Biochemist: The target is glycosyl-4,4'-diaponeurosporenoate acyltransferase from Flavobacteriales: MLVGFLFFQAFKYVRMPSKFYEKKKYETEKYFKFLGVHIFRLILINSFFRHLNSRVYLKGRPKEYLLTFIEETKQSETSHIISGIFPLLIQLLYLKYGLLEHFIWLTIFNTLLNLYPFLLQRMNRFNMIKKHPQILKKN

The starting binder is a nanobody: QVQLQESGGGLVQAGGSLRLSCAASGSPVSDYVNTWYRQAPGKQREWVATMSLQGLVLYASSVEGRFTLSRDNAKNTVYLQMNSLKPEDTAVYYCNLKRSGSSYWGQGTQVTVSS

A model of the two together, with the target as the first chain:
């Protein structure tokens, strides 16, 4: 937890190229549904984590907040990619050296704390752009 | 820390123009979402306009077509050009720069539009 917090602070202004944040052809509504991203979102909205990540729960998005929301999804997406790199490397080492129980638990941890939040931010951004195409088409 | 200095407010007759400036120090303005708010006496703070990092701007319906929000990265300054001013535009105008976890405000600049 402390290591993740310090890592986030060091890289909170990192931005990827703009094409990285664009919707890929395979990122359809069906794709996110198949992976269970909608279920993950529902759990966060109705659970303890709602207070830790209030940006996940946005209803009635006034015009005032649209651009801020889009930029915050990009930052959160990037933060989870960066935070997932080190655990992923450790996962690979556990697998190489046959430490299967450690590999399984770290994989579950990294998936729930980094992979799924990353997917959720992409889904939220693409849904917002779809809902407001005249305003957000250049993003 | 980021510090903001607003300027360009004043008294102007209805139909006139003013350009508000928000000069930033400590960080590039292009790293932040810029938002302008205004607050008239006895009223709640009202959203005026927002600019994304890429320069896309959204305006409140009350000011759309009359106000233009722009940015000069070389001067590290954002500008709110206010044309066709109305007495209803009278307020203290605030510049805000926001990025996840950080929000910075200027002290405000008074704009008064007489009829």
């Amino acid at each position: 937890m402390l290591v993740g917090f310090l890592f986030f602070q060091a890289f909170k202004y990192v931005r990827m190229p703009s094409k990285f944040y664009e919707k890929k052809k395979y990122e359809t509504e069906k794709y996110f549904k198949f992976l269970g991203v909608h279920i993950f979102r529902l759990i966060l909205i109705n659970s303890f984590f709602r207070h830790l990540n209030s940006r996940v729960y946005l209803k009635g998005r006034p015009k005032e907040y649209l651009l801020t929301f889009i930029e915050e999804t990009k930052q959160s997406e990037t933060s989870h990619i960066i935070s997932g790199i080190f655990p992923l490397l450790i996962q690979l080492l556990y697998l190489k050296y046959g430490l299967l129980e450690h590999f399984i638990w770290l994989t579950i941890f990294n998936t729930l704390l980094n992979l799924y939040p990353f997917l959720l931010q992409r889904m939220n951004r693409f849904n917002m752009i779809k809902k407001h195409p005249q305003i957000l088409k250049k993003n | 820390q980021v510090q903001l200095q607003e300027s360009g407010g004043g008294l102007v007759q209805a139909g006139g123009s003013l350009r508000l400036s928000c000069a930033a120090s400590g960080s590039p303005v292009s790293d932040y979402v810029n938002t302008w708010y205004r607050q008239a006496p006895g009223k709640q703070r009202e959203w005026v306009a927002t600019m994304s990092l890429q320069g896309l701007v959204l305006y409140a319906s009350s000011v759309e077509g009359r106000f233009t929000l722009s940015r000069d990265n070389a001067k590290n300054t954002v500008y709110l050009q206010m044309n066709s001013l109305k007495p209803e535009d009278t307020a203290v105008y605030y510049c805000n720069l926001k990025r996840s976890g950080s929000s910075y405000w200027g002290q405000g600049t008074q704009v008064t539009v007489s009829s």

Structural biologist: All structures and binding effects here are predicted, not measured.

Biochemist: Numbering sequentially along each chain, what does Val33Ser/Gly101Ala do to the nanobody?

Structural biologist: It brings a large predicted loss, so the start remains the running best. In CDR1, Val33 rests against target Glu71, while Gly101 in CDR3 only grazes target Arg55. The mutant cannot be placed reliably on the target. Serine may sacrifice useful packing, or alanine may restrict the loop.

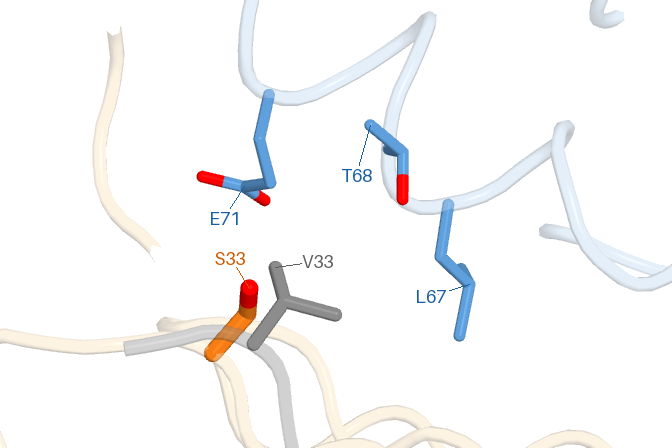
Val33Ser near target Leu67, Thr68 and Glu71, with the old side chain gray, the new one orange and target residues blue. Throughout, dashed lines are the polar contacts of just the one model drawn; only those that persist from model to model count as bonds in the text.

Biochemist: What about Ser30Ala/Asp31Leu in CDR1?

Structural biologist: Predicted binding is about the same, and the start stays. Ser30's light touch and Asp31's salt bridge, both with target Arg15, disappear. Leu31 skims target Tyr13, and binder Arg99 gains a hydrogen bond to target Lys12's backbone. The bridge seems dispensable, or its loss is compensated.

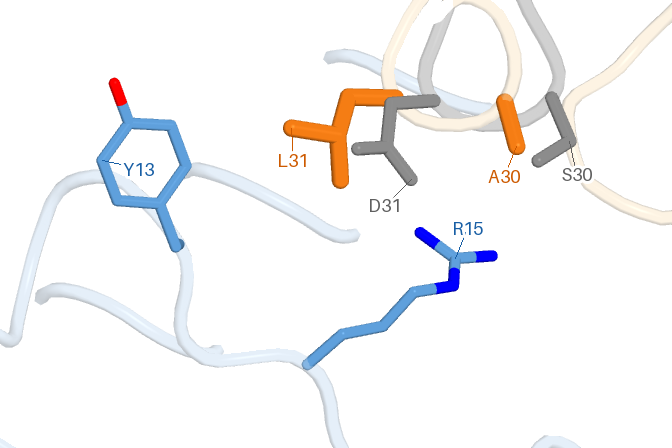
Ser30Ala/Asp31Leu beside target Tyr13 and Arg15.

Biochemist: And Leu58Thr in CDR2?

Structural biologist: It is predicted to bind far more weakly and is dropped. Leu58 nestles among target Lys63, Leu66, Leu67 and Ile135, whereas the mutant has no dependable binding pose. Threonine is probably too short and polar to cover this largely hydrophobic patch.

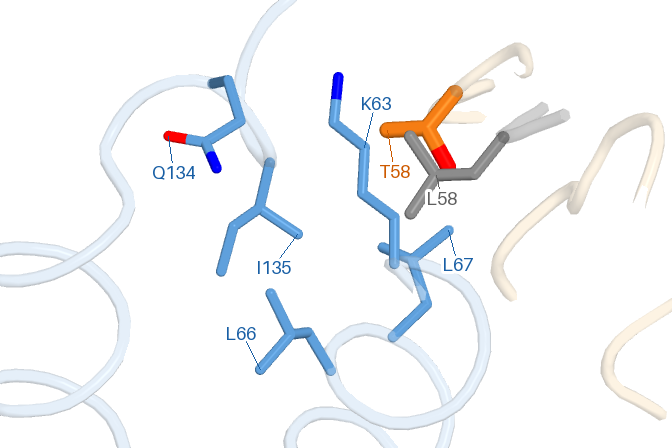
Leu58Thr with target Lys63, Leu66, Leu67, Gln134 and Ile135.

Biochemist: How does Val33Phe/Leu56Ile fare?

Structural biologist: It underperforms the running best in silico. Phe33 adds target Leu67 and Thr68 to the existing Glu71 contact, while CDR2 residue 56 moves from target Leu67 to Ile135 and Lys138. Binder Asp31 loses its salt bridge, and binder Ser100 its backbone hydrogen bond to target Gln75. The new shapes may shift the binder, though neither change can be blamed alone.

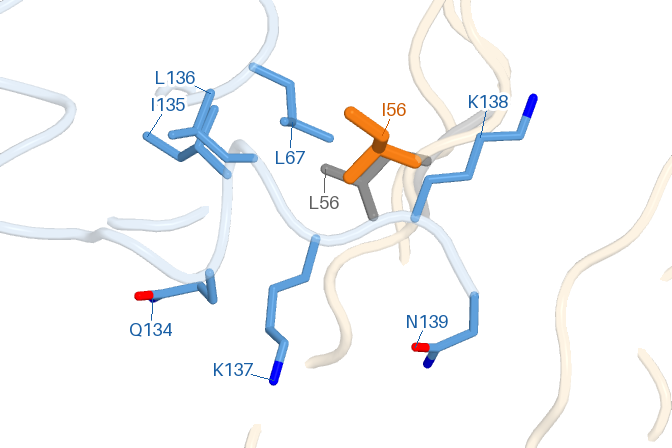
Leu56Ile with target Leu67 and the stretch from Gln134 to Asn139.

Biochemist: What happens with Ser100Ala in CDR3?

Structural biologist: It is roughly neutral in silico and is not kept. Serine lies against target Gln75 and makes a backbone hydrogen bond to it; alanine instead leans on target Lys12 and Tyr13. One set of contacts apparently substitutes for the other.

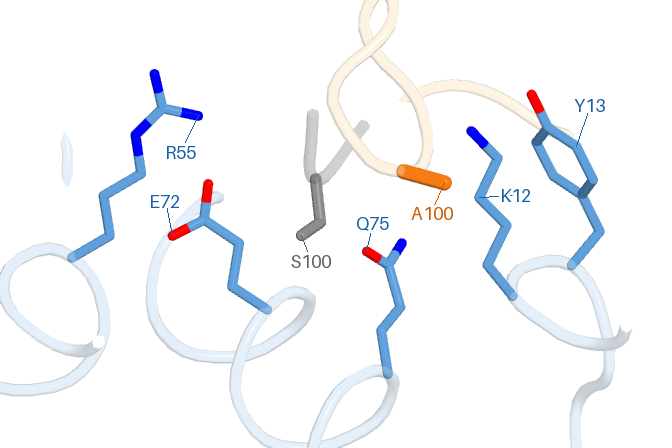
Ser100Ala amid target Lys12, Tyr13, Arg55, Glu72 and Gln75.

Biochemist: What about Asn34Ile/Gln54Asp?

Structural biologist: This mutant is predicted to bind more tightly and becomes the running best. In CDR2, Gln54 only brushes target Glu71, Lys74 and Asn139, but Asp54 forms salt bridges with target Arg15 and Lys74 and a hydrogen bond with Ser18. A carboxylate between positive side chains plausibly outweighs the loss of binder Asp31's bridge and binder Arg99's bond to target Tyr13's backbone. CDR1 residue 34 has no persistent target contact in either form, but could contribute indirectly.

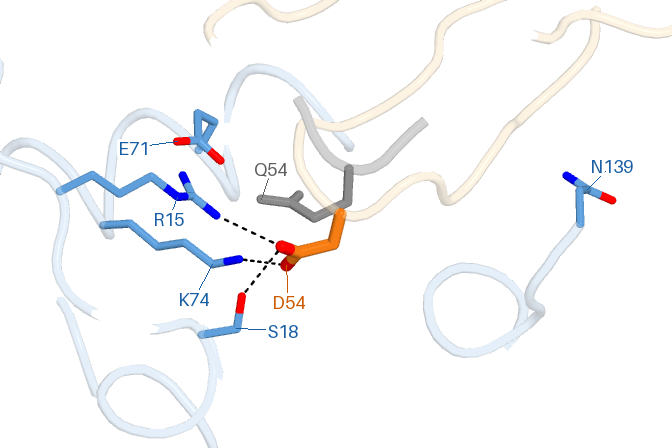
Gln54Asp among target Arg15, Ser18, Glu71, Lys74 and Asn139.

Biochemist: From there, what does Asp54Asn/Tyr59Phe do?

Structural biologist: Predicted binding is weaker, so the running best stands. Neutral Asn54 gives up aspartate's salt bridges and hydrogen bond, scarcely reaching target Lys74, although binder Asp31 regains its bridge to target Arg15. In CDR2, Phe59 keeps tyrosine's backbone hydrogen bond to target Lys63. The missing charge is the likelier cause.

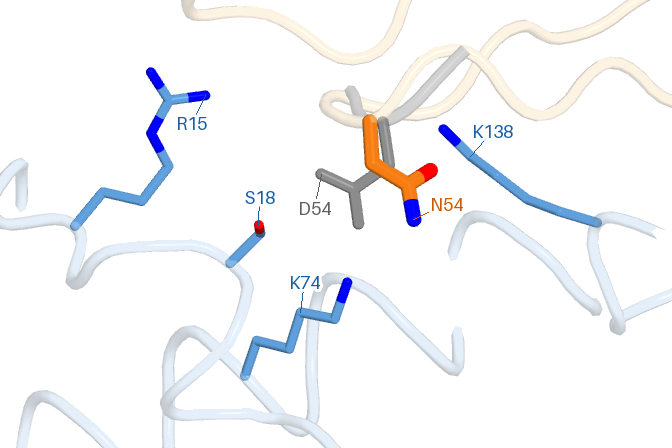
Asp54Asn with target Arg15, Ser18, Lys74 and Lys138.

Biochemist: And Tyr59Glu alone?

Structural biologist: Predicted binding hardly moves, and tyrosine stays. The backbone bond to target Lys63 survives, though framework Glu64 loses its salt bridge to that lysine. A main-chain contact can tolerate different side chains, which also points toward residue 54 in the previous mutant.

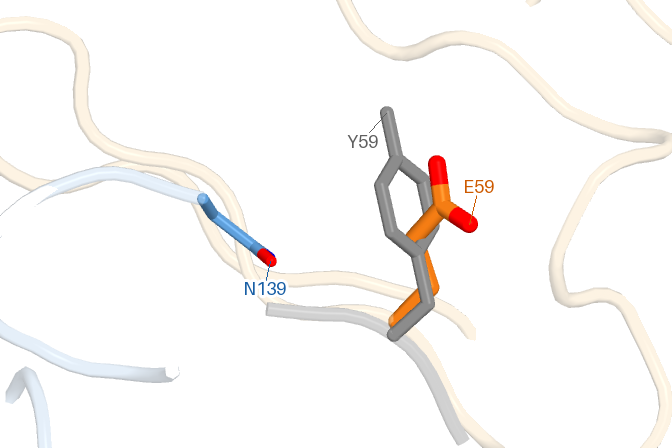
Tyr59Glu near target Asn139.

Biochemist: What comes of Leu53Trp in CDR2?

Structural biologist: It is predicted to destabilize the complex and is set aside. Tryptophan retains leucine's packing against target Arg15 and Glu71 and adds Gln75. Binder Ser30 gains a backbone bond to target Arg15, and binder Ser52 meets target Glu71, but binder Asp54 also approaches that negative glutamate. Bulk or repulsion may matter; the contacts alone do not explain the loss.

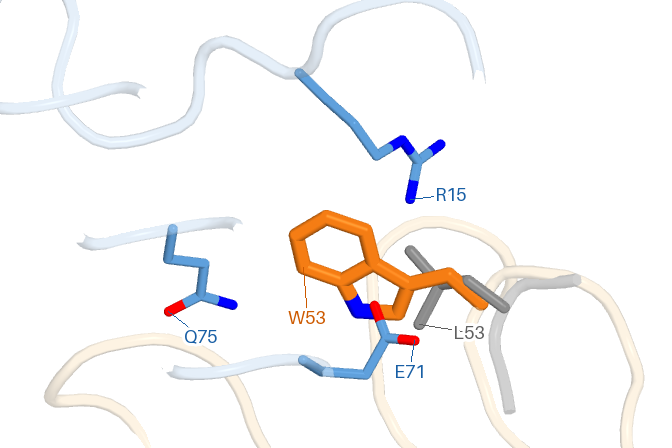
Leu53Trp beside target Arg15, Glu71 and Gln75.

Biochemist: How about Ser52Asn/Ser100Lys?

Structural biologist: It is about level with the running best in silico, so neither change carries forward. In CDR2, Asn52 keeps serine's contact with target Leu67 and adds Glu71, which binder Asp54 again approaches. Lys100 rests on target Gln75, without serine's hydrogen bonds to it or packing against target Tyr13. Small effects may cancel.

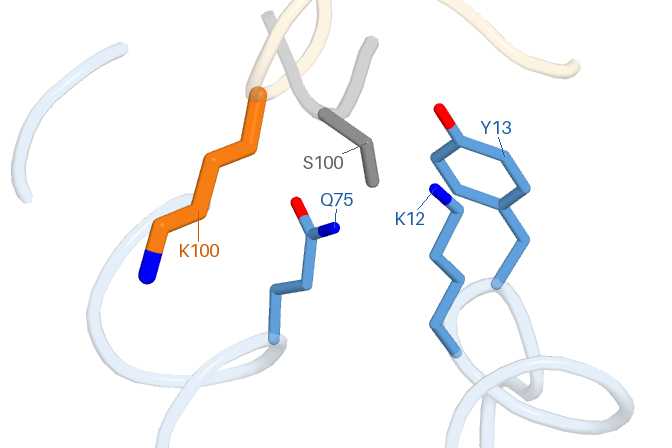
Ser100Lys with target Lys12, Tyr13 and Gln75.

Biochemist: What does Leu53Pro/Ser102Asp do?

Structural biologist: It outperforms the running best in silico and replaces it. Pro53 preserves the packing against target Arg15 and Glu71, perhaps while stiffening CDR2. In CDR3, Ser102 hardly reaches target Tyr13, whereas Asp102 lies against it, hydrogen-bonds to it and forms a salt bridge with target Lys12. Binder Ser100 also bonds to that lysine's backbone. Either change could drive the gain, which comes despite binder Asp54 nearing target Glu71.

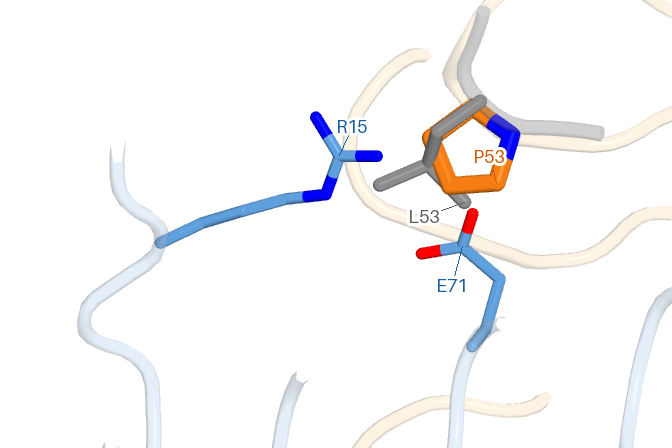
Leu53Pro beside target Arg15 and Glu71.

Biochemist: And Leu56Lys/Asp102Lys?

Structural biologist: There is no clear predicted gain or loss, so the running best holds. Residue 56 leaves target Lys138 for Leu67 and Leu136, hydrogen-bonding to the latter's backbone. Lys102 retains only a faint touch on target Tyr13, and binder Ser100 loses its bond to target Lys12. Binder Lys98 gains a salt bridge with target Glu72. The new contacts may offset those lost around residue 102.

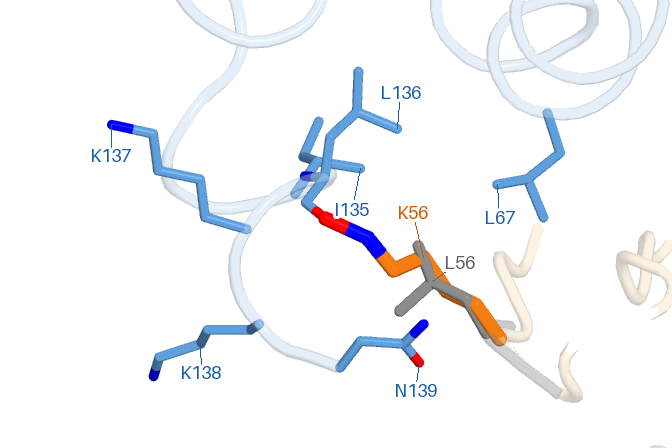
Leu56Lys with target Leu67 and Ile135 through Asn139.

Biochemist: What is the effect of Asp54Asn/Asp102Phe?

Structural biologist: A predicted loss, so both aspartates stay. Asn54 escapes the like charge of target Glu71 but forfeits the links to target Arg15, Lys74 and Ser18, merely grazing Asn139. Phe102 leans on target Lys12 without the salt bridge or Tyr13 contacts. Binder Arg99 recovers its bond to target Tyr13's backbone, apparently too little to replace the charge pairs.

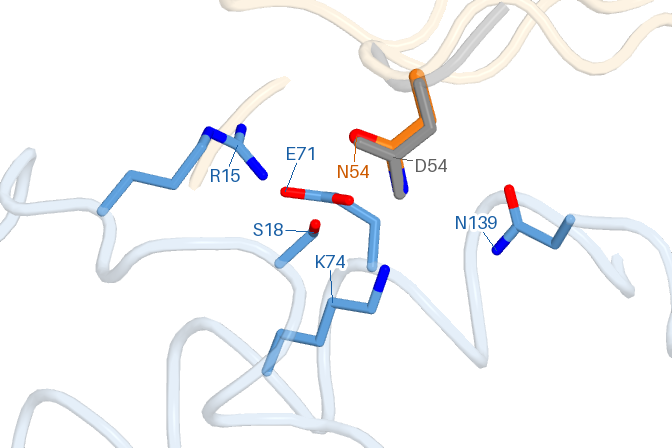
Asp54Asn among target Arg15, Ser18, Glu71, Lys74 and Asn139.

Biochemist: How does Leu56Asn fare?

Structural biologist: It is predicted to stabilize the complex and becomes the running best. Leucine rests against target Lys138; asparagine sits against target Ile135 and Leu136 and hydrogen-bonds to Leu136's backbone. Binder Val57 now pairs backbones with target Lys137, binder Glu64 forms a salt bridge with that lysine, and framework Leu69 makes a backbone bond to target Asn139. The compact amide seems to help the target's tail settle along the binder.

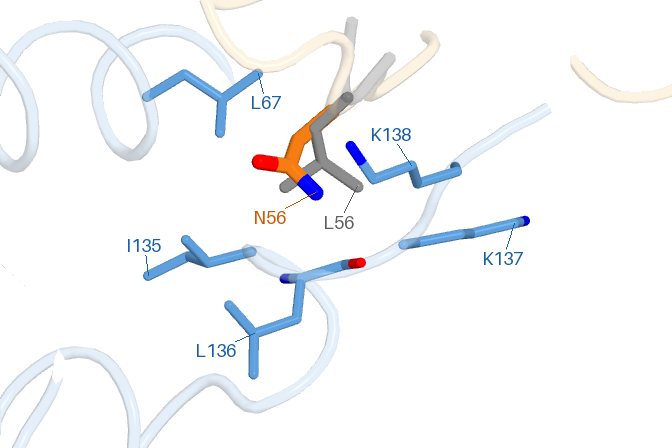
Leu56Asn with target Leu67 and Ile135 through Lys138.

Biochemist: What does Ser100Ala do in this background?

Structural biologist: Predicted binding is essentially unchanged, and serine stays. Alanine keeps the packing against target Lys12 and Tyr13 but loses the Lys12 backbone bond and the target Gln75 contact, suggesting that these add little.

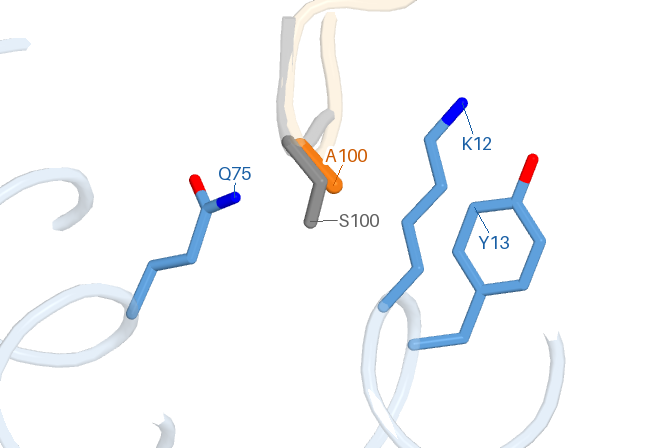
Ser100Ala near target Lys12, Tyr13 and Gln75.

Biochemist: Which design is best overall?

Structural biologist: Asn34Ile/Leu53Pro/Gln54Asp/Leu56Asn/Ser102Asp, whose predicted binding is far stronger than the start's: QVQLQESGGGLVQAGGSLRLSCAASGSPVSDYVITWYRQAPGKQREWVATMSPDGNVLYASSVEGRFTLSRDNAKNTVYLQMNSLKPEDTAVYYCNLKRSGDSYWGQGTQVTVSS

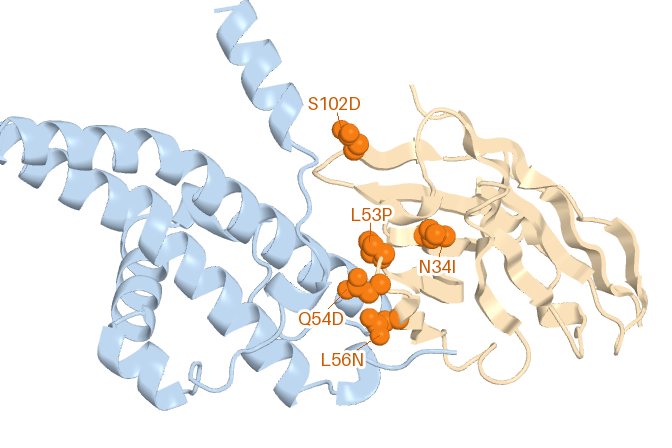
The final complex, with the target pale blue, the binder pale orange and side chains differing from the start as orange spheres.

Biochemist: What does this target want from a binder?

Structural biologist: The predictions favor hydrophobic packing flanked by well-placed polar groups. Binder Leu58 covers target Lys63, Leu66 and Leu67, with binder Trp47, Thr50 and Ser52 alongside, while compact Val33 and Pro53 meet target Glu71. Acidic side chains suit binder position 54, facing target Arg15 and Lys74, and probably 102, facing target Lys12, although neither is changed in isolation. Asparagine at binder position 56 engages the target's tail. Binder positions 59 and 100 appear more forgiving.

The predictions argue against shrinking Leu58 to a polar residue or putting tryptophan at 53. With less certainty, because the changes come paired, they also favor keeping the charge at 54 and avoiding serine or phenylalanine at 33.